Interviewer: How does a nanobody grip a surface where tyrosine rings, charged side chains and exposed loop backbone each call for different chemistry? Our target is an ATLF-like domain-containing protein from Bacillaceae.

Target sequence: MKGFVKKAGFLLLAVGLLWQFGVAGEASAAAPQGKTEQVNNVLDRLVTVQTVGDYDDQAARDMVYRVWNIHPNILVALDKAGVEVKFINFPLTDLPEYAYLKGVVPRGWEHTGYTWDDVPGAGGKTVVARIGYSDSGNMHSSLNLELHETAHAIDYYVFGNISYSEDFKRIHSEERLGFSDNPYYSYPEEYFAETFAYYHRGEESREHLKAVAPKTYEFMDKLYRNIPNHGRETAKERSAKMQEYRVHPLAS

Starting nanobody: QVQLQESGGGLVAAGGSLRLSCAASGNLSDFLSVGWYRQAPGKERELVASIRSRVITDYADSVKGRFTISRDNAKNTVYLAMASLKPEDTAVYYCAATDAYLSGIFKIKEEEFQYWGQGTQVTVSS

Predicted structure:
Amino acid sequence: MKGFVKKAGFLLLAVGLLWQFGVAGEASAAAPQGKTEQVNNVLDRLVTVQTVGDYDDQAARDMVYRVWNIHPNILVALDKAGVEVKFINFPLTDLPEYAYLKGVVPRGWEHTGYTWDDVPGAGGKTVVARIGYSDSGNMHSSLNLELHETAHAIDYYVFGNISYSEDFKRIHSEERLGFSDNPYYSYPEEYFAETFAYYHRGEESREHLKAVAPKTYEFMDKLYRNIPNHGRETAKERSAKMQEYRVHPLAS
Amino acid sequence: QVQLQESGGGLVAAGGSLRLSCAASGNLSDFLSVGWYRQAPGKERELVASIRSRVITDYADSVKGRFTISRDNAKNTVYLAMASLKPEDTAVYYCAATDAYLSGIFKIKEEEFQYWGQGTQVTVSS
């Protein structure tokens, strides 16, 4: 349905908000040993694949890998906040968390004939994306569905709505039109989520972001520094796990 | 299981003030959006005020400047401060919340709120 994206040019997103980001500063207490186990446990706990019947195993692995490649400080913080990321091959309204939306028409979808049963992703405390819907044109307009939806949870549950911080609002006002003239990105949290997706999707999109929105690029590159140091050594441990899990080479 | 319980309703003279409270049994900080709805006799339930994130407040035109929504995550409570009350504000007031980001930059539809309280009556005498 090629016209479907145009009619549904409304991306459904999940965002949480806390100004008082209560990350406890006891990172050193977890450091002596078991760091590799703790990181691996976080990765397994944070991202799950839930399927019924046959599914595109390769797409699912690619989606898992993209989220696992987010900086480990951020992933640990997501896990501590109780956020889950679920990749599914069935309607999101079949999940208990979203069952109350069965048959409900999303705002802006009144002319599509679709309901929340048809929406490929959502965010919140439970981030959801349907396997195989990652790329733009699959009932959404984001560069990458799962990264965009995960970014909203990061913004709210990890950073207490950093997209509305004075620093990010200034960068947003300076660079958003150079990035895109889509009016949805006039909102700081939508600009944050999509530029986060550009930064993390792969080398080509990251280079594009740097070229058209260099301050935004720098902000995304340094985002992890806004979190306590307890996950900093995780990069080596994640690399070992990623080698073990590798199903595809990283996109160049 | 999250439960929401409203309190603070009652009978008040026109021009008076009330503060409604909504206590959450779960962790209020989990909810991206909280709101107050009201239903007058014989009318459909309507949005009064909502907070999306910590910073985005929306008010019905009929209450702008008179009502203030706030949330205190440490006390697990959402408030509605109501001033300059009118007989037209007479209704059952409901607290609502959701931990899903469903409409982001747009007003959240009533059906998109996941949890609801039982309601508290506010009666404004003329």
């Amino acid at each position: 349905m090629k016209g479907f994206v145009k009619k549904a040019g409304f991306l459904l997103l999940a965002v949480g908000l806390l100004w008082q980001f209560g990350v406890a500063g006891e990172a050193s207490a977890a450091a002596p040993q078991g760091k590799t186990e703790q990181v691996n446990n976080v990765l397994d706990r944070l991202v799950t694949v839930q399927t019924v019947g046959d599914y595109d195993d390769q797409a699912a692995r690619d989606m898992v890998y993209r989220v696992w490649n987010i900086h480990p400080n951020i992933l640990v913080a997501l896990d501590k906040a109780g956020v889950e990321v679920k990749f599914i091959n069935f309607p999101l309204t079949d999940l208990p968390e979203y069952a109350y939306l069965k048959g409900v028409v999303p705002r802006g979808w009144e002319h599509t004939g679709y309901t929340w049963d048809d929406v490929p992703g959502a965010g919140g405390k439970t981030v959801v994306a349907r396997i195989g819907y990652s790329d733009s044109g699959n009932m959404h307009s984001s560069l990458n569905l799962e990264l965009h939806e995960t970014a909203h949870a990061i913004d709210y549950y990890v950073f207490g709505n950093i997209s509305y911080s004075e620093d990010f609002k200034r960068i947003h006002s300076e660079e958003r039109l150079g990035f895109s003239d889509n009016p949805y990105y006039s909102y700081p949290e939508e600009y944050f989520a999509e530029t986060f997706a550009y930064y993390h999707r792969g080398e080509e999109s990251r280079e594009h972001l740097k070229a058209v929105a260099p301050k935004t690029y720098e902000f995304m590159d340094k985002l992890y520094r806004n979190i306590p140091n307890h996950g900093r050594e995780t990069a080596k441990e994640r690399s070992a796990k990623m080698q073990e899990y590798r199903v595809h080479p990283l996109a160049s | 299981q999250v439960q929401l319980q409203e309190s603070g309703g009652g009978l008040v003279a026109a021009g008076g003030s009330l503060r409604l409270s909504c206590a959450a049994s779960g962790n209020l900080s989990d909810f991206l959006s909280v709101g107050w709805y009201r239903q007058a006799p014989g009318k459909e339930r309507e949005l009064v005020a909502s907070i999306r994130s910590r910073v985005i407040t929306d008010y019905a035109d009929s209450v702008k400047g008179r009502f203030t929504i706030s949330r205190d995550n440490a006390k697990n409570t959402v408030y509605l401060a109501m001033a300059s009350l009118k007989p037209e504000d007479t209704a059952v007031y409901y607290c609502a919340a959701t931990d899903a980001y469903l409409s982001g930059i747009f007003k959240i539809k009533e059906e998109e709120f996941q949890y609801w309280g039982q309601g508290t009556q506010v009666t404004v005498s003329s």

Designer: Every structure and outcome here is computed, and none is measured. Numbering runs sequentially along each chain, without an antibody scheme. Each trial mutates the best binder so far, called the reference.

Interviewer: Would you expect F to I at position 106 to weaken binding?

Designer: No, comparable binding is expected. This CDR3 side chain leaves target R107 for Y187, while binder S103 and G104 gain hydrogen bonds to target Y184. The gains may simply offset the losses. F106 stays.

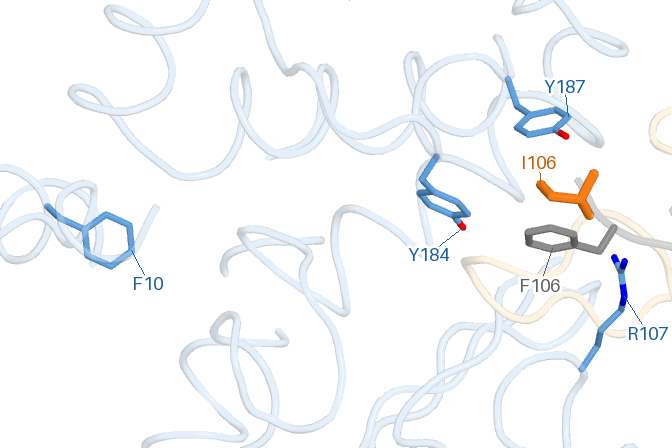
F to I at position 106, old side chain gray and new orange, with target R107, Y184 and Y187 in blue. Here and below, any dashes link polar atoms that lie close in one sampled model; some don't hold up in repeat predictions, and the text doesn't count them.

Interviewer: Does binding rise after L to I at position 32?

Designer: Yes, predicted binding rises, and this becomes the reference. Both isomers rest against target Y156 and Y157 from CDR1. Isoleucine branches closer to the backbone and may fit those rings better.

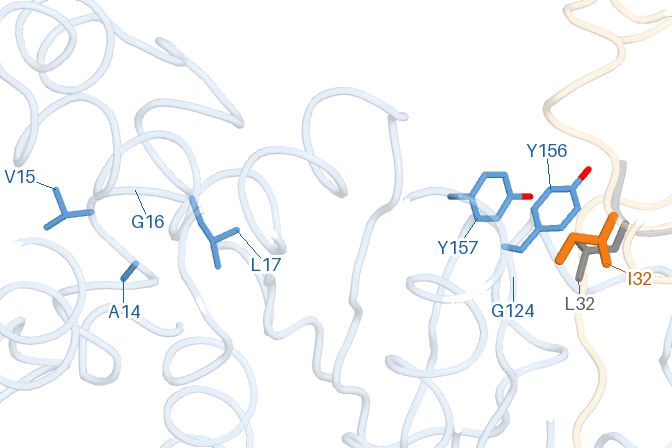
L to I at position 32, with target G124, Y156 and Y157.

Interviewer: Does S to F at position 29 help or hurt?

Designer: Neither, by prediction. This CDR1 residue keeps its backbone hydrogen bond to target Y156, and the ring adds packing against Y156 and Y157 without evident benefit. S29 stays.

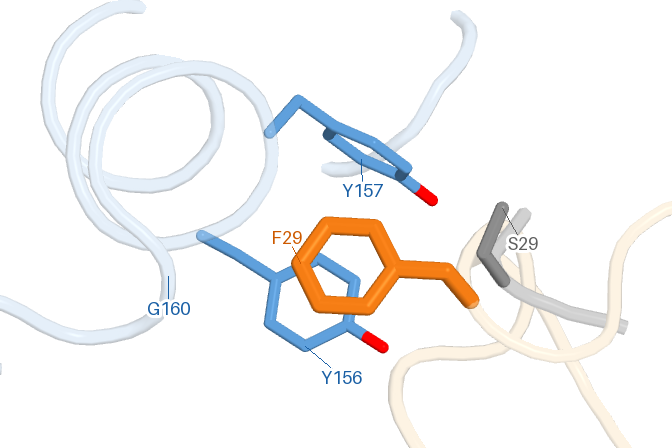
S to F at position 29, with target Y156, Y157 and G160.

Interviewer: Is weaker binding predicted for D to T at position 99?

Designer: No, similar binding is predicted, so D99 stays. Either CDR3 residue lies against target K125 and hydrogen-bonds through its backbone to K125 and Y157. The negative charge appears dispensable.

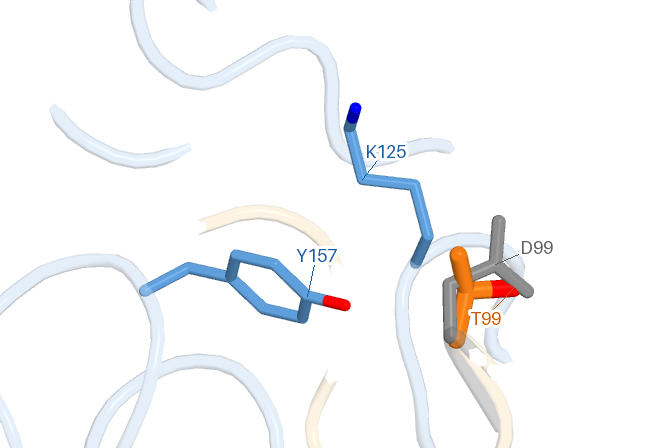
D to T at position 99, with target K125 and Y157.

Interviewer: Does Y to W at position 101 raise binding?

Designer: No, predicted binding falls. Tryptophan keeps this CDR3 position against target G123, H152 and E189, but hydrogen-bonds to H152 instead of E190. Tyrosine's hydroxyl and that carboxylate probably make the better pair.

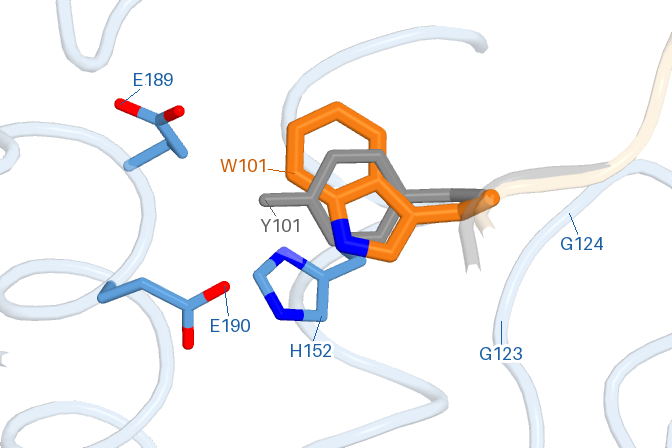
Y to W at position 101, with target G123, H152, E189 and E190.

Interviewer: Does I to V at position 32 help or hurt?

Designer: It hurts predicted binding. Valine still meets target Y156 and Y157, but with one carbon fewer. Since leucine also trails isoleucine, both volume and branching seem to matter.

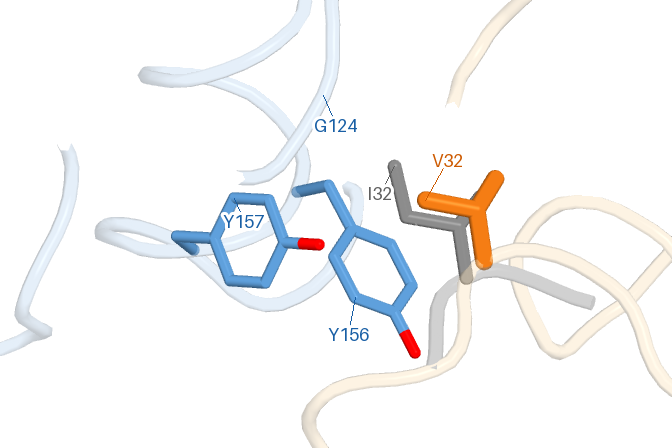
I to V at position 32, with target G124, Y156 and Y157.

Interviewer: Should we expect A to V at position 100 to weaken binding?

Designer: No, comparable binding is expected. Alanine in CDR3 touches target Y98, and valine also reaches L101 and W116. However, binder L102 loses target L101 and binder D99 rearranges its hydrogen bonds, perhaps cancelling the gain. Alanine stays.

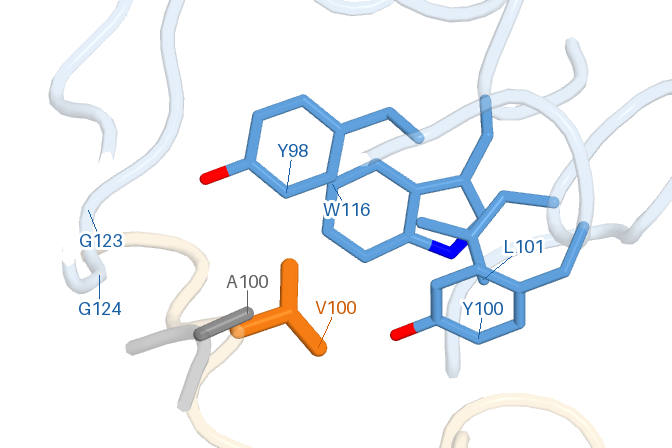
A to V at position 100, with target Y98, L101 and W116.

Interviewer: Does binding rise with Y to V at position 101?

Designer: No, it is predicted to fall. Valine retains target G123 and H152 but loses E189 and the hydrogen bond to E190. Both replacements lose that bond, which strengthens the case for keeping tyrosine.

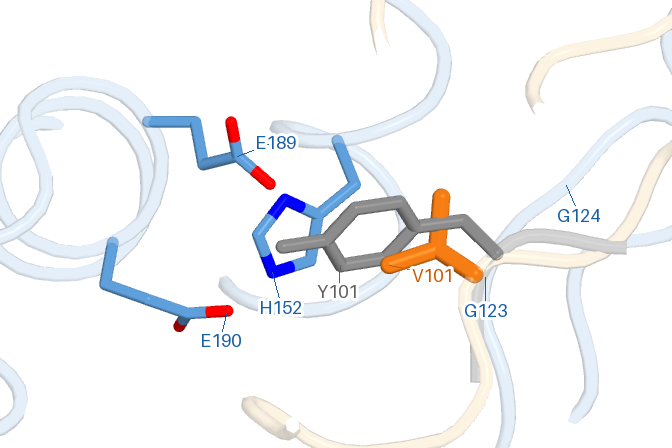
Y to V at position 101, with target G123, H152, E189 and E190.

Interviewer: Is F to L at position 113 a help or a hindrance?

Designer: A hindrance to predicted binding, so F113 stays. Either residue only grazes target Y100, and the contacts leave the loss unexplained. The ring might support CDR3's own shape.

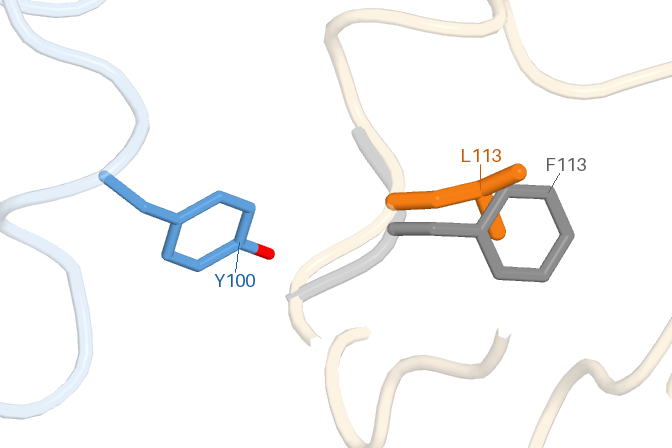
F to L at position 113, with target Y100.

Interviewer: Is weaker binding expected from I to G at position 105?

Designer: No, better binding is expected, and the mutation is carried forward. In the reference, this CDR3 isoleucine has no lasting target contact. Glycine brushes target Y187 and E189, and binder I108 gains a backbone hydrogen bond to target R107. Less bulk or more backbone freedom may let the loop settle.

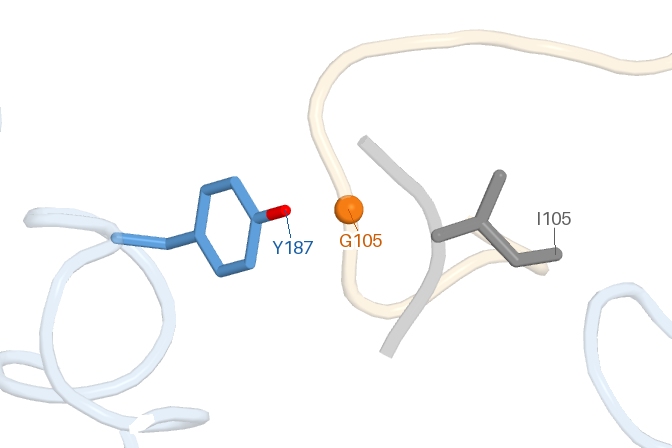
I to G at position 105, with the old binder overlaid on the new pose beside target Y187.

Interviewer: Does binding rise after R to T at position 52?

Designer: Yes, predicted binding rises, giving a new reference. The CDR2 arginine has no stable target partner, and threonine only skims target N161. But binder S53 now packs against N161 and bonds to target G160's backbone, and binder G105's backbone bonds to target E189. Some contacts go, including binder I108's new bond. A shorter side chain plausibly lets CDR2 sit more snugly.

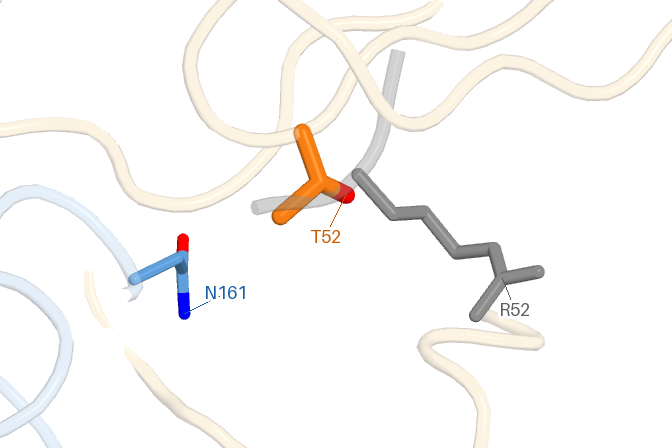
R to T at position 52, with target N161.

Interviewer: Does E to Y at position 112 help or hurt?

Designer: It hurts predicted binding badly, so E112 stays. This CDR3 glutamate lies against target L101 and hydrogen-bonds to W116. Tyrosine loses both interactions, instead packing against W116 and bonding to target R107's backbone. Binder S53 also loses its bond to target G160. A carboxylate accepting tryptophan's NH probably suits this spot much better than a bulky ring.

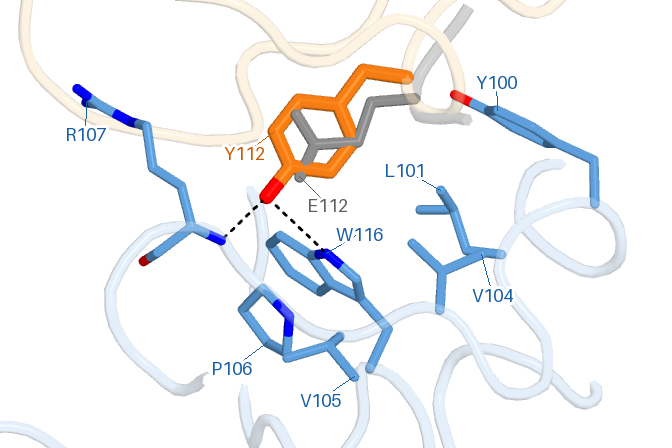
E to Y at position 112, with target Y100, L101, R107 and W116.

Interviewer: Would you expect D to L at position 99 to weaken binding?

Designer: Yes, it is predicted to bind less well, and D99 remains. Contacts with target K125 and Y157 persist, so they offer no explanation. Since threonine is tolerated, the position may prefer small polar residues.

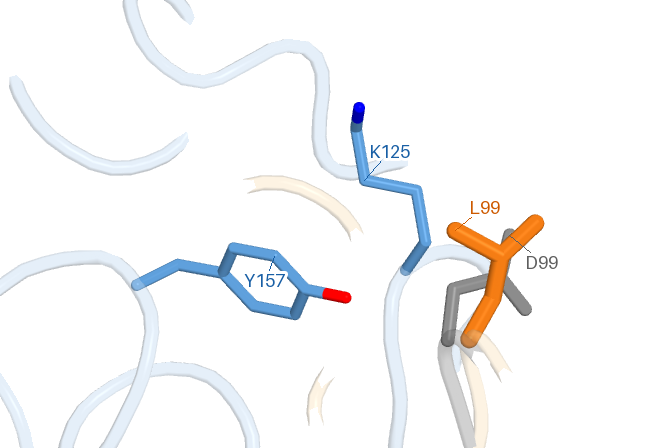
D to L at position 99, with target K125 and Y157.

Interviewer: Does F to L at position 31 raise binding?

Designer: No, predicted binding stays flat, and F31 is kept. This CDR1 position bonds to target Y156 through its backbone, which either residue can supply.

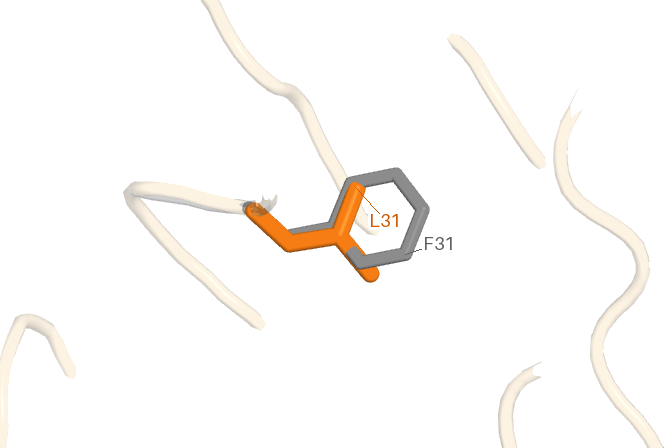
F to L at position 31, with no target residue near enough to draw.

Interviewer: Does S to T at position 53 help or hurt?

Designer: It hurts, by prediction, so S53 stays. Serine's bond to target G160 and packing against N161 give way to a backbone hydrogen bond to N161. The added methyl may prevent the hydroxyl from lining up.

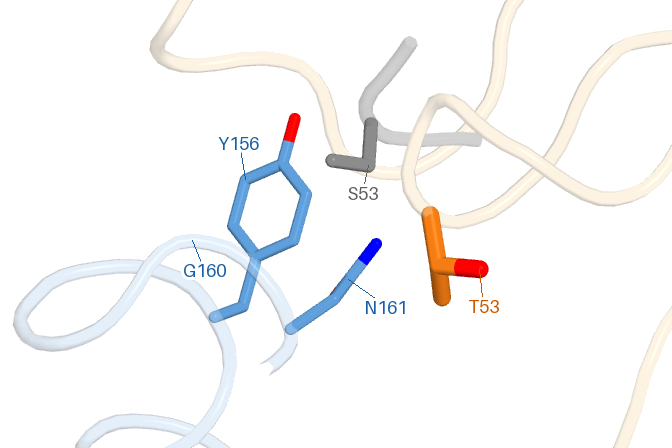
S to T at position 53, with target Y156, G160 and N161.

Interviewer: Which design is best overall?

Designer: The one combining L to I at position 32, I to G at position 105 and R to T at position 52. It is predicted to bind far better than the start, with a confidently modelled interface.

Final nanobody: QVQLQESGGGLVAAGGSLRLSCAASGNLSDFISVGWYRQAPGKERELVASITSRVITDYADSVKGRFTISRDNAKNTVYLAMASLKPEDTAVYYCAATDAYLSGGFKIKEEEFQYWGQGTQVTVSS

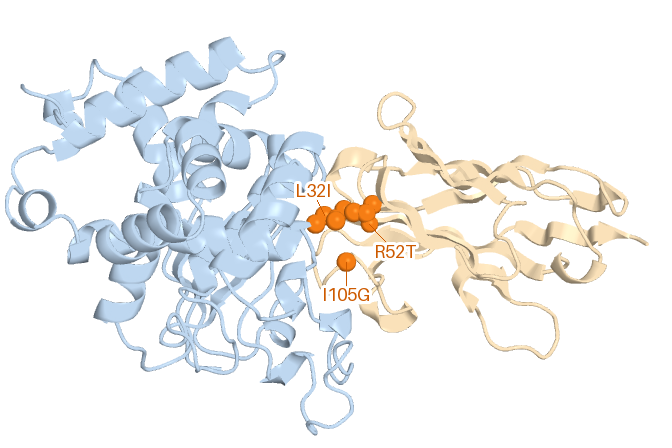
The final complex, target pale blue and binder pale orange, with mutated positions 32, 52 and 105 as orange spheres.

Interviewer: What does this target want from a binder?

Designer: The predictions favor isoleucine at binder position 32 against target Y156 and Y157, with nearby backbone hydrogen bonds to those tyrosines. In CDR2, they favor a short residue at 52 and serine at 53, facing target G160 and N161. In CDR3, they favor a small polar residue at 99, tyrosine at 101 for target E190, glycine at 105, phenylalanine at 113, and glutamate at 112 for target W116.

They argue against valine at 32, threonine at 53, leucine at 99 or 113, tryptophan or valine at 101, and above all tyrosine at 112. Extra hydrophobic contact at 29 or 100 brings no predicted gain.